Designing a minibinder against a PaaX-like repressor

Our target was the transcriptional repressor PaaX-like central Cas2-like domain-containing protein.

Target sequence: MSIIIVKTIKTMRGELMFKILSALEEGKDGMVDLLDNYLFDGIDRGLRRADEPKKELDEWEESEKREKEEQRQMSRRFYALVSYLERDGLVRKTMVSQSVFIKITGKGKDKLENLKTSIEKALPSPKYGNSPVSENKGVTIFTFDIPEKERNKRDWLRCALRSIGFEMIHKSVWTGKDGIPKDFLEDIKNLKLGDYIEIFQITRAGSLRKLM

Starting binder: GLEEQARILEQKMQAAMARWGDAVREHYPLKAEYDATGSQDVKRQIDAVVKLLLRAVRIYFRARRRYRRVMRALN

Folding the sequences together gives this model.
């Protein structure tokens, strides 16, 4: 079994490398789009409501300052890693009208497949049977805020949601008409993802019911 | 005190979840209309609703993390 494979995935560089190569294979090729994906793979941090009640959001400005500093640090790591990937021949840069575009190379695709194989061996299969038919006929909302250090579980989770027929509103917000398979919930629990996940249902009457 | 903080955080969570649910309900007919028409005006409305949704989700998870910290301190 694959202590070495899990170890490779869990290095800081390996985890970030997987994130960038995966986004490139998905068709994101602009440097700005890749950076946005790297920074905001999760809950969108770029939006503010101008009219938010001040009482409810008194700490909003302090949180915003902290998030900006985190973004600067992550941006520096991102650019450094892209340079590393280019030196290793995993990606190629091109310049079009002062915009930088990144393409994954054949060597980069091979590396990505090796990383995907390592993740699949360390995580349960993301394929589940059909969702149980919901007698409620409401909408099930599945949302998560999984930290960057757990990004391989986040990618697994998205594959699993796709396999049970859920549709993506956003990378971290998914909806479906049916229930959640029991074995999927069990795997979420075993992976210790419950602290980052919220699942609830909007009934046909419009009421909210938490499922987890 | 900690008990008052927990109550305030629960209220924030419930308000955020209600806004979250409202945004999802608004999204459904817009998505259906966009799939049928391809209208860029509808696409812009979808983008606006998704932005509000994500803001509500972030408020919820942030409040939930703080709530859990407060509850651990109370126990």
């Amino acid at each position: 079994m694959s202590i070495i494979i899990v170890k490779t995935i869990k290095t800081m560089r390996g985890e970030l490398m997987f994130k960038i190569l995966s986004a490139l294979e998905e068709g994101k090729d602009g440097m700005v789009d890749l950076l946005d994906n790297y920074l905001f793979d999760g809950i969108d941090r770029g939006l503010r409501r101008a009219d938010e009640p001040k009482k409810e959001l008194d700490e909003w400005e302090e949180s915003e300052k902290r998030e900006k500093e985190e973004q600067r640090q992550m941006s520096r790591r991102f650019y450094a890693l892209v340079s590393y990937l280019e030196r290793d021949g995993l990606v190629r840069k091109t310049m079009v009208s002062q915009s930088v575009f990144i393409k994954i190379t054949g060597k980069g695709k091979d590396k990505l497949e090796n990383l995907k194989t390592s993740i699949e061996k360390a995580l349960p299969s993301p394929k589940y049977g059909n969702s149980p038919v919901s007698e409620n006929k409401g909408v099930t909302i599945f949302t998560f805020d999984i930290p960057e250090k757990e990004r391989n579980k986040r990618d697994w989770l998205r594959c699993a949601l796709r396999s049970i027929g859920f549709e993506m509103i956003h990378k971290s917000v998914w909806t479906g008409k049916d229930g959640i398979p029991k074995d999927f919930l069990e795997d979420i629990k075993n992976l210790k993802l419950g602290d980052y996940i919220e699942i609830f249902q909007i009934t046909r009457a419009g009421s909210l019911r938490k499922l987890m | 005190g900690l008990e008052e903080q927990a109550r305030i955080l629960e209220q924030k969570m419930q308000a955020a979840m209600a806004r979250w649910g409202d945004a999802v309900r608004e999204h459904y007919p817009l998505k259906a209309e966009y799939d049928a028409t391809g209208s860029q005006d509808v696409k812009r409305q979808i983008d606006a609703v998704v932005k509000l949704l994500l803001r509500a989700v972030r408020i919820y998870f942030r409040a939930r993390r703080r709530y859990r910290r407060v509850m651990r301190a109370l126990n």

Every structure and binding outcome here was computed, and none was measured.

The first candidate changed Ala23 to Ser, at a spot on the binder's first helix with no steady target contact. Introduced into the binder, it left predicted affinity about the same. Serine found no partner either, and the starting design remained the current lead.

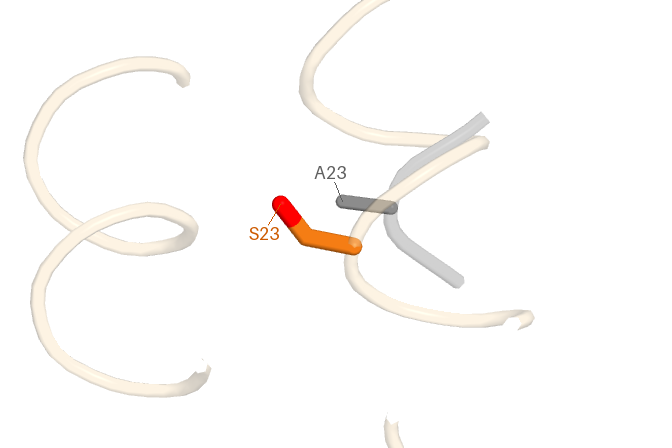
Ala23 to Ser, with the old side chain gray and the new orange; target residues, blue elsewhere, are too distant to appear. Throughout, dashed lines are the polar contacts of just the one model drawn; a bond that most other predictions lack is treated as absent in the text.

Next came Arg62 to Pro in the second helix, where the arginine hydrogen-bonded to the target's Ser63. This variant's predicted binding paralleled the current lead's. That bond disappeared, as did the contact between binder Trp20 and target Ile141, so neither seemed essential. The proline was not kept.

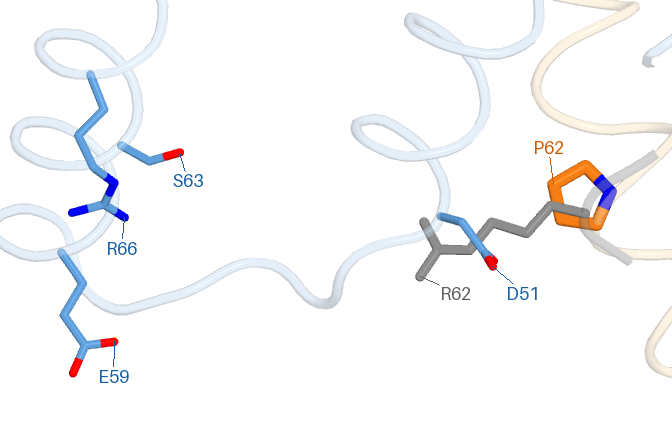
Arg62 to Pro, near the target's Glu59 and Ser63.

Arg25 to Met came paired with Tyr67 to Arg. Arg25 had grazed the target's Ile202 and Gly206, while Tyr67 had no lasting contact. The pair was worth a look because it improved predicted binding, and it became the current lead. Met25 settled against the target's Val139 and Ile202, while Arg67 stayed free. A nonpolar side chain probably suited that greasy patch, though either change could have contributed.

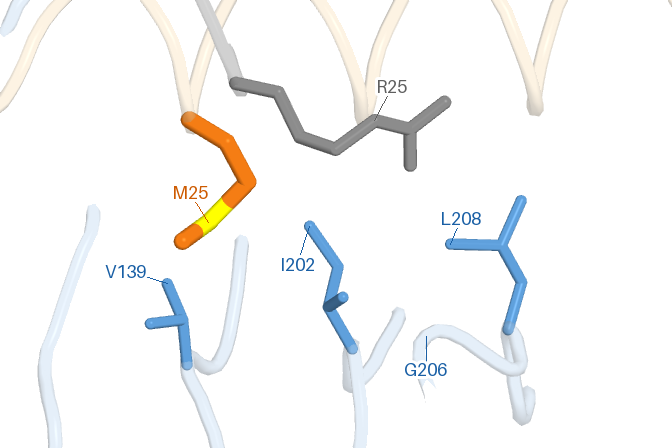
Arg25 to Met, near the target's Val139, Ile202 and Gly206.

Gly21 to Tyr put a ring where the binder had only brushed the target's Ile141 and Ile202. Once introduced, it compromised predicted affinity and was set aside. Tyrosine reached Ile202, but the binder shifted, suggesting that this interface could not easily accommodate the bulk.

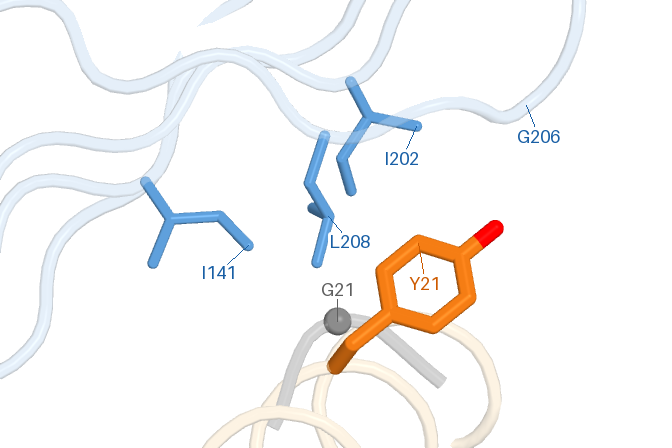
Gly21 to Tyr, near the target's Ile141 and Ile202.

Arg58 to His and Arg62 to Thr followed together. In the current lead, Arg58 leaned on the target's Leu47 and Arg62 had no regular partner. The variant's modelled binding roughly matched the lead's, and it was not kept. Neither replacement engaged the target, so the Leu47 contact appeared dispensable.

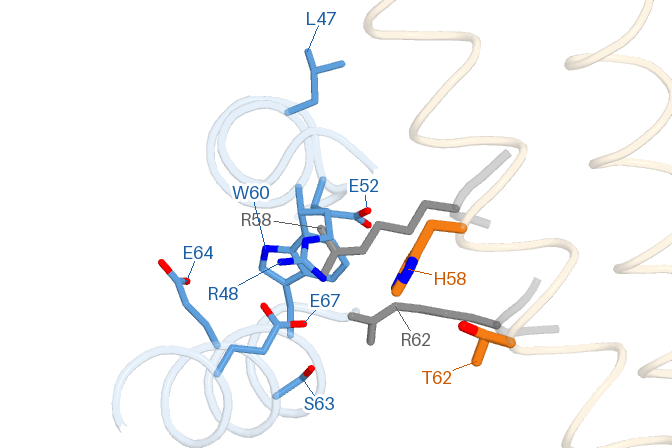
Arg58 to His and Arg62 to Thr, near the target's Leu47, Trp60 and Ser63.

Another candidate combined Leu53 to Trp with Arg68 to Asn. Leu53 had rested on the target's Ile169 and Val173, and Arg68 had formed a salt bridge with its Asp195. The pair deserved a look because it severely impaired predicted binding. No reliable pose emerged. An oversized ring, a lost charge pair or both may have been responsible.

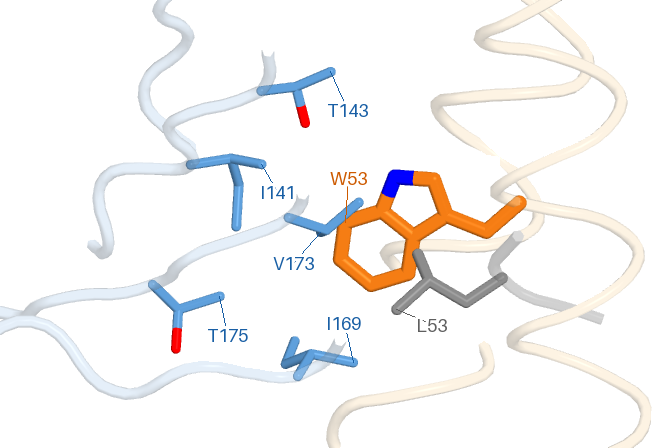
Leu53 to Trp, near the target's Ile169 and Val173.

Met17 to Val shortened a first-helix side chain lying across the target's Phe200, Leu208 and Lys210. Built into the binder, it gave a lower computed affinity. Valine no longer reached Lys210, the binder moved, and its Val57 left the target's Thr143. Methionine's length probably mattered.

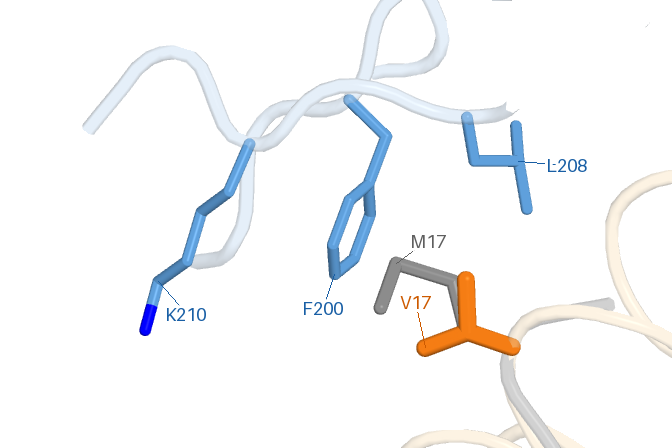
Met17 to Val, near the target's Phe200, Leu208 and Lys210.

Further along that helix, Val24 to Asn replaced a residue nestled against the target's Ile141, Ile169 and Thr175. This variant's predicted binding fell far below the current lead's, and it could not be placed with confidence. Burying a polar amide among mostly nonpolar neighbours was likely costly.

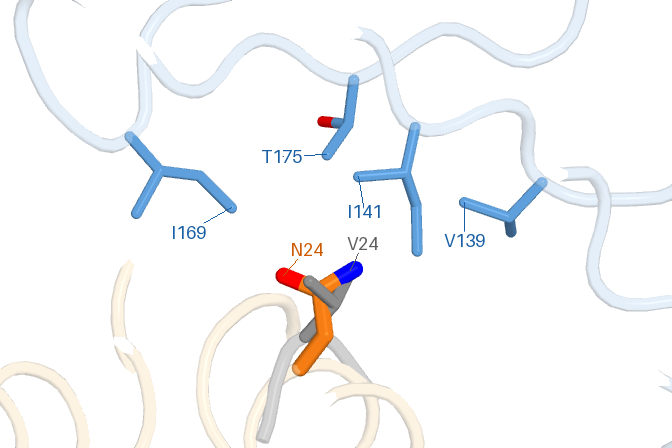
Val24 to Asn, laid onto the earlier pose, near the target's Ile141, Ile169 and Thr175.

Leu53 to Val altered the binder's contact with the target's Ile169 and Val173. It merited attention because it weakened modelled binding. Valine held only Val173, while binder Val57 lost target Thr143 and binder Phe61 lost target Ile197. The shorter side chain apparently loosened packing along the second helix.

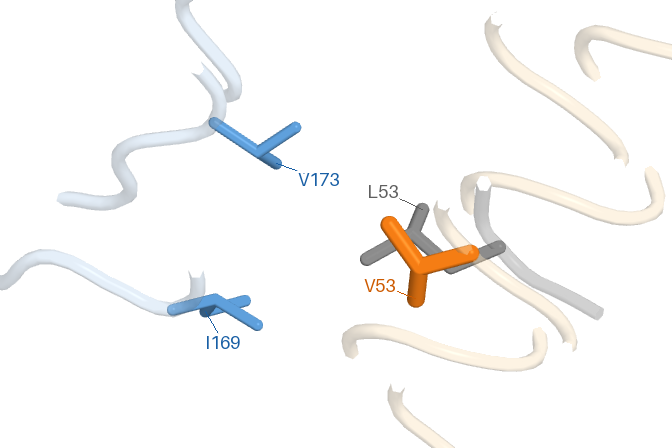
Leu53 to Val, near the target's Ile169 and Val173.

Arg55 to Tyr and Arg66 to Leu replaced binder residues with no persistent target contact. Introduced together, they reduced predicted affinity. The new residues made none either, so the contacts did not explain this result.

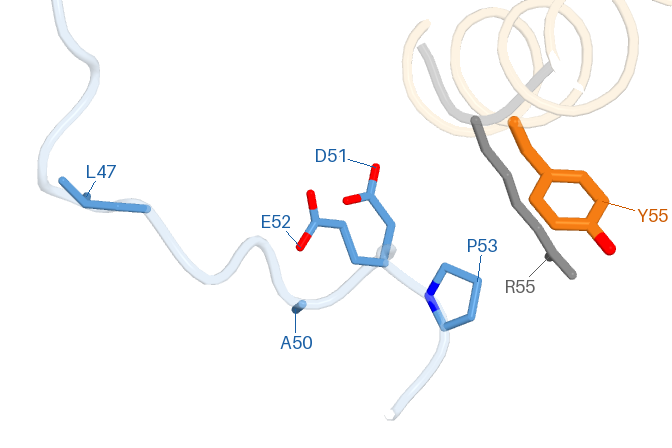
Arg55 to Tyr, near the target's Asp51 and Glu52.

Then came Val57 to Phe with Ile59 to Glu. Val57 had touched the target's Thr143, while Ile59 had no steady partner. In predicted binding, the variant underperformed the current lead. Phe57 spread over the target's Thr143, Phe144, Asp145, Ser172 and Val173, but the binder shifted and its Phe61 lost target Thr143 and Ile197. One ring may have displaced the other, although the glutamate could also have hurt.

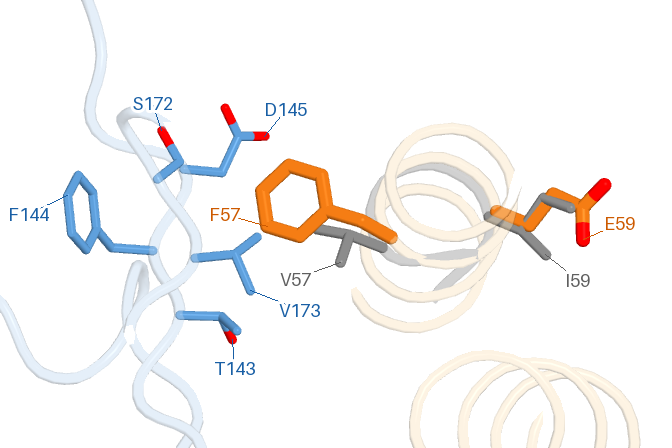
Val57 to Phe and Ile59 to Glu, with the old binder laid onto the new pose, near the target's Thr143, Phe144 and Val173.

Ala18 to Gln arrived with Arg55 to Thr. Ala18 had skimmed the target's Leu208, and Arg55 was unengaged. This pair was worth noting because it hardly moved predicted binding. Gln18 now lay against Leu208, with no evident benefit, and Thr55 stayed free. Neither was kept.

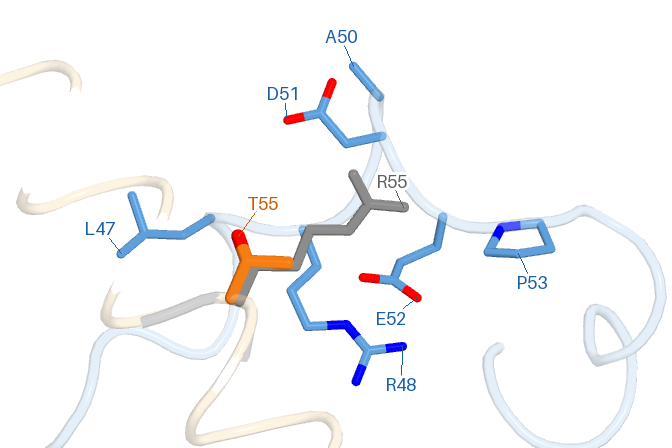
Arg55 to Thr, near the target's Leu47, Asp51 and Glu52.

Met25 to Glu revisited the binder residue covering the target's Val139 and Ile202. Placed in the binder, it compromised computed affinity. Glutamate retained Ile202 but lost Val139. Since arginine had also missed Val139, this patch seemed to prefer a nonpolar side chain to either charge.

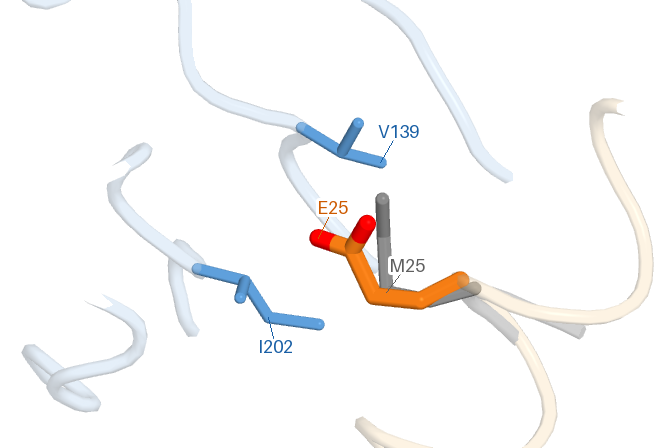
Met25 to Glu, near the target's Val139 and Ile202.

Trp20 to Ile trimmed a first-helix residue spanning the target's Ile141, Thr143, Glu198 and Phe200. The variant's predicted binding far outperformed the current lead's, and it took over that role. Isoleucine touched just the nonpolar Ile141 and Phe200, and the binder repositioned. Despite its wider reach, tryptophan may have kept the helix from seating comfortably.

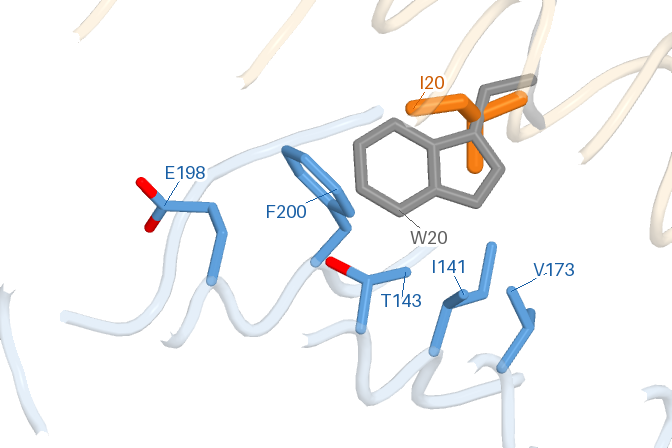
Trp20 to Ile, near the target's Ile141, Thr143, Glu198 and Phe200.

Ala18 to Glu and Ile20 to Phe came next. Ala18 still grazed the target's Leu208, and Ile20 sat on its Ile141 and Phe200. The pair was worth a look because it sharply impaired predicted binding. Both replacements kept those partners, and binder Arg64 gained packing against target Glu198, so the contacts explained little. A penalty for aromatic bulk at position 20 would fit the tryptophan result, but the glutamate's effect was not separated.

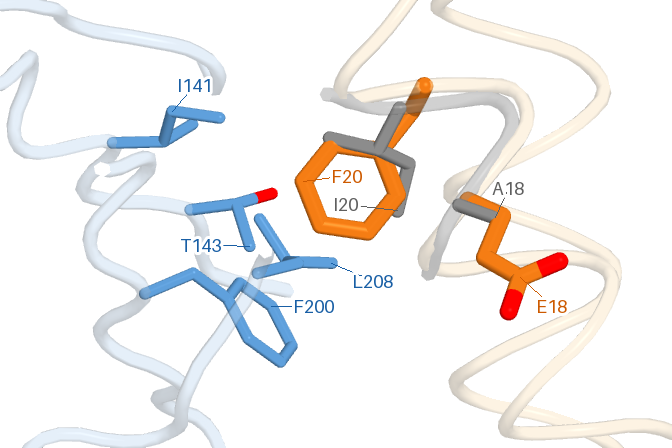
Ala18 to Glu and Ile20 to Phe, with the old binder laid onto the new pose, near the target's Ile141, Phe200 and Leu208.

Gly21 to Tyr then returned, with the glycine lightly touching the target's Ile141, Ile202 and Leu208. Introduced into this binder, it improved predicted affinity and joined the current lead. Tyrosine lay along the target's Ile202, Gly206, Ser207 and Leu208. As the pose adjusted, binder Ile20 traded target Ile141 for Leu208, and binder Val24 and Met25 lost target Thr175 and Val139, respectively. The same change had hurt beside Trp20, so the smaller isoleucine probably allowed a pose with room for the ring.

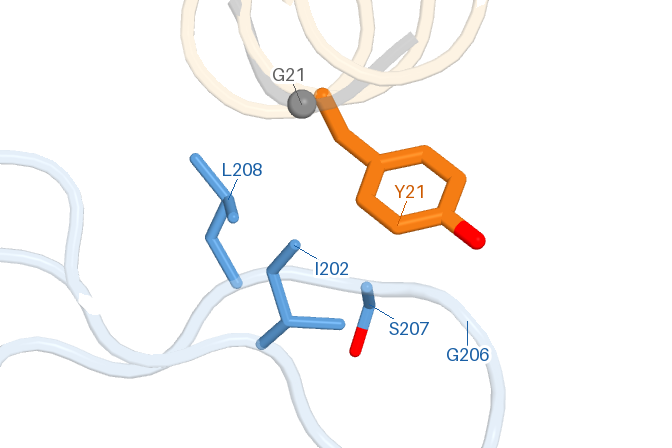
Gly21 to Tyr, with the old binder laid onto the new pose, near the target's Ile202, Gly206, Ser207 and Leu208.

Leu53 to Phe enlarged the binder residue resting on the target's Ile169 and Val173. This variant's modelled binding trailed the current lead's by a wide margin. Phenylalanine kept both partners, but the binder shifted and its Arg65 lost a salt bridge to target Asp145. Taken with the valine and tryptophan candidates, this suggested a site suited to leucine's size and shape.

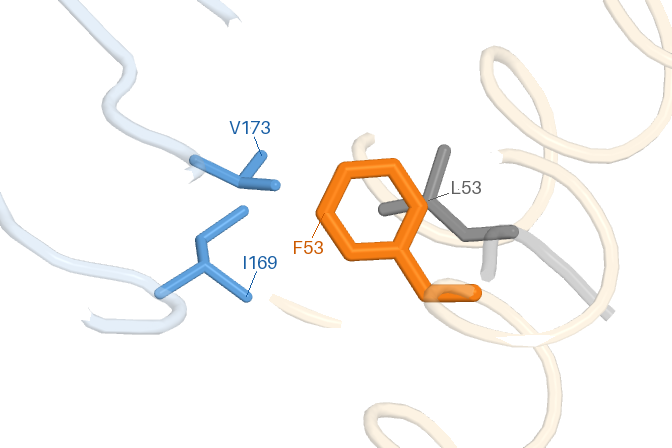
Leu53 to Phe, near the target's Ile169 and Val173.

The best design overall carried Trp20 to Ile, Gly21 to Tyr, Arg25 to Met and Tyr67 to Arg. It was predicted to bind far better than the starting design, with a confidently modelled interface.

Final binder: GLEEQARILEQKMQAAMARIYDAVMEHYPLKAEYDATGSQDVKRQIDAVVKLLLRAVRIYFRARRRRRRVMRALN

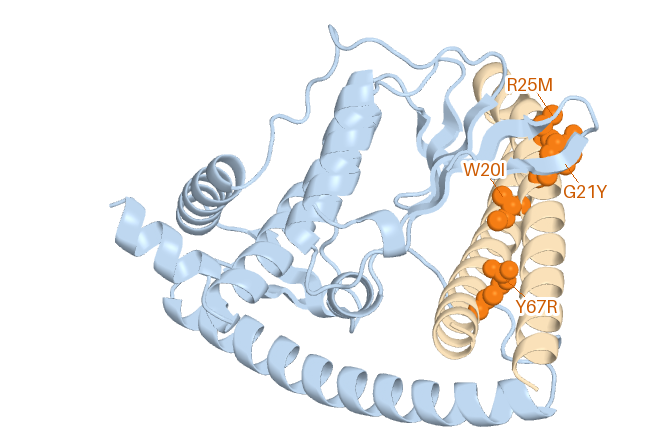
The final complex, with the target pale blue, the binder pale orange and the changed side chains as orange spheres.

So what did this target want from a binder? On the first helix, the predictions favored a fitted, largely nonpolar face against the target's Ile141, Ile169, Phe200, Ile202 and Leu208. That meant a long methionine at 17, a compact isoleucine at 20, valine at 24 and methionine at 25. Tyrosine at 21 was favored only after position 20 had shrunk.

On the second helix, they favored Leu53 against the target's Ile169 and Val173, and probably a small residue at 57, leaving binder Phe61 seated on target Thr143 and Ile197. The binder's Tyr60 hydrogen-bonded to target Glu198, and its Arg64, Arg65 and Arg68 paired with the target's Glu198, Asp145 and Asp195, respectively, though none of those binder residues was changed alone.

Binder positions 23, 58 and 62 tolerated the changes tried. The predictions argued against polar side chains at 24 or 25, shortening at 17 or 53, and aromatic rings at 20, 53 and possibly 57. Throughout, how a side chain fitted with its neighbours seemed to matter more than how much of the target it touched.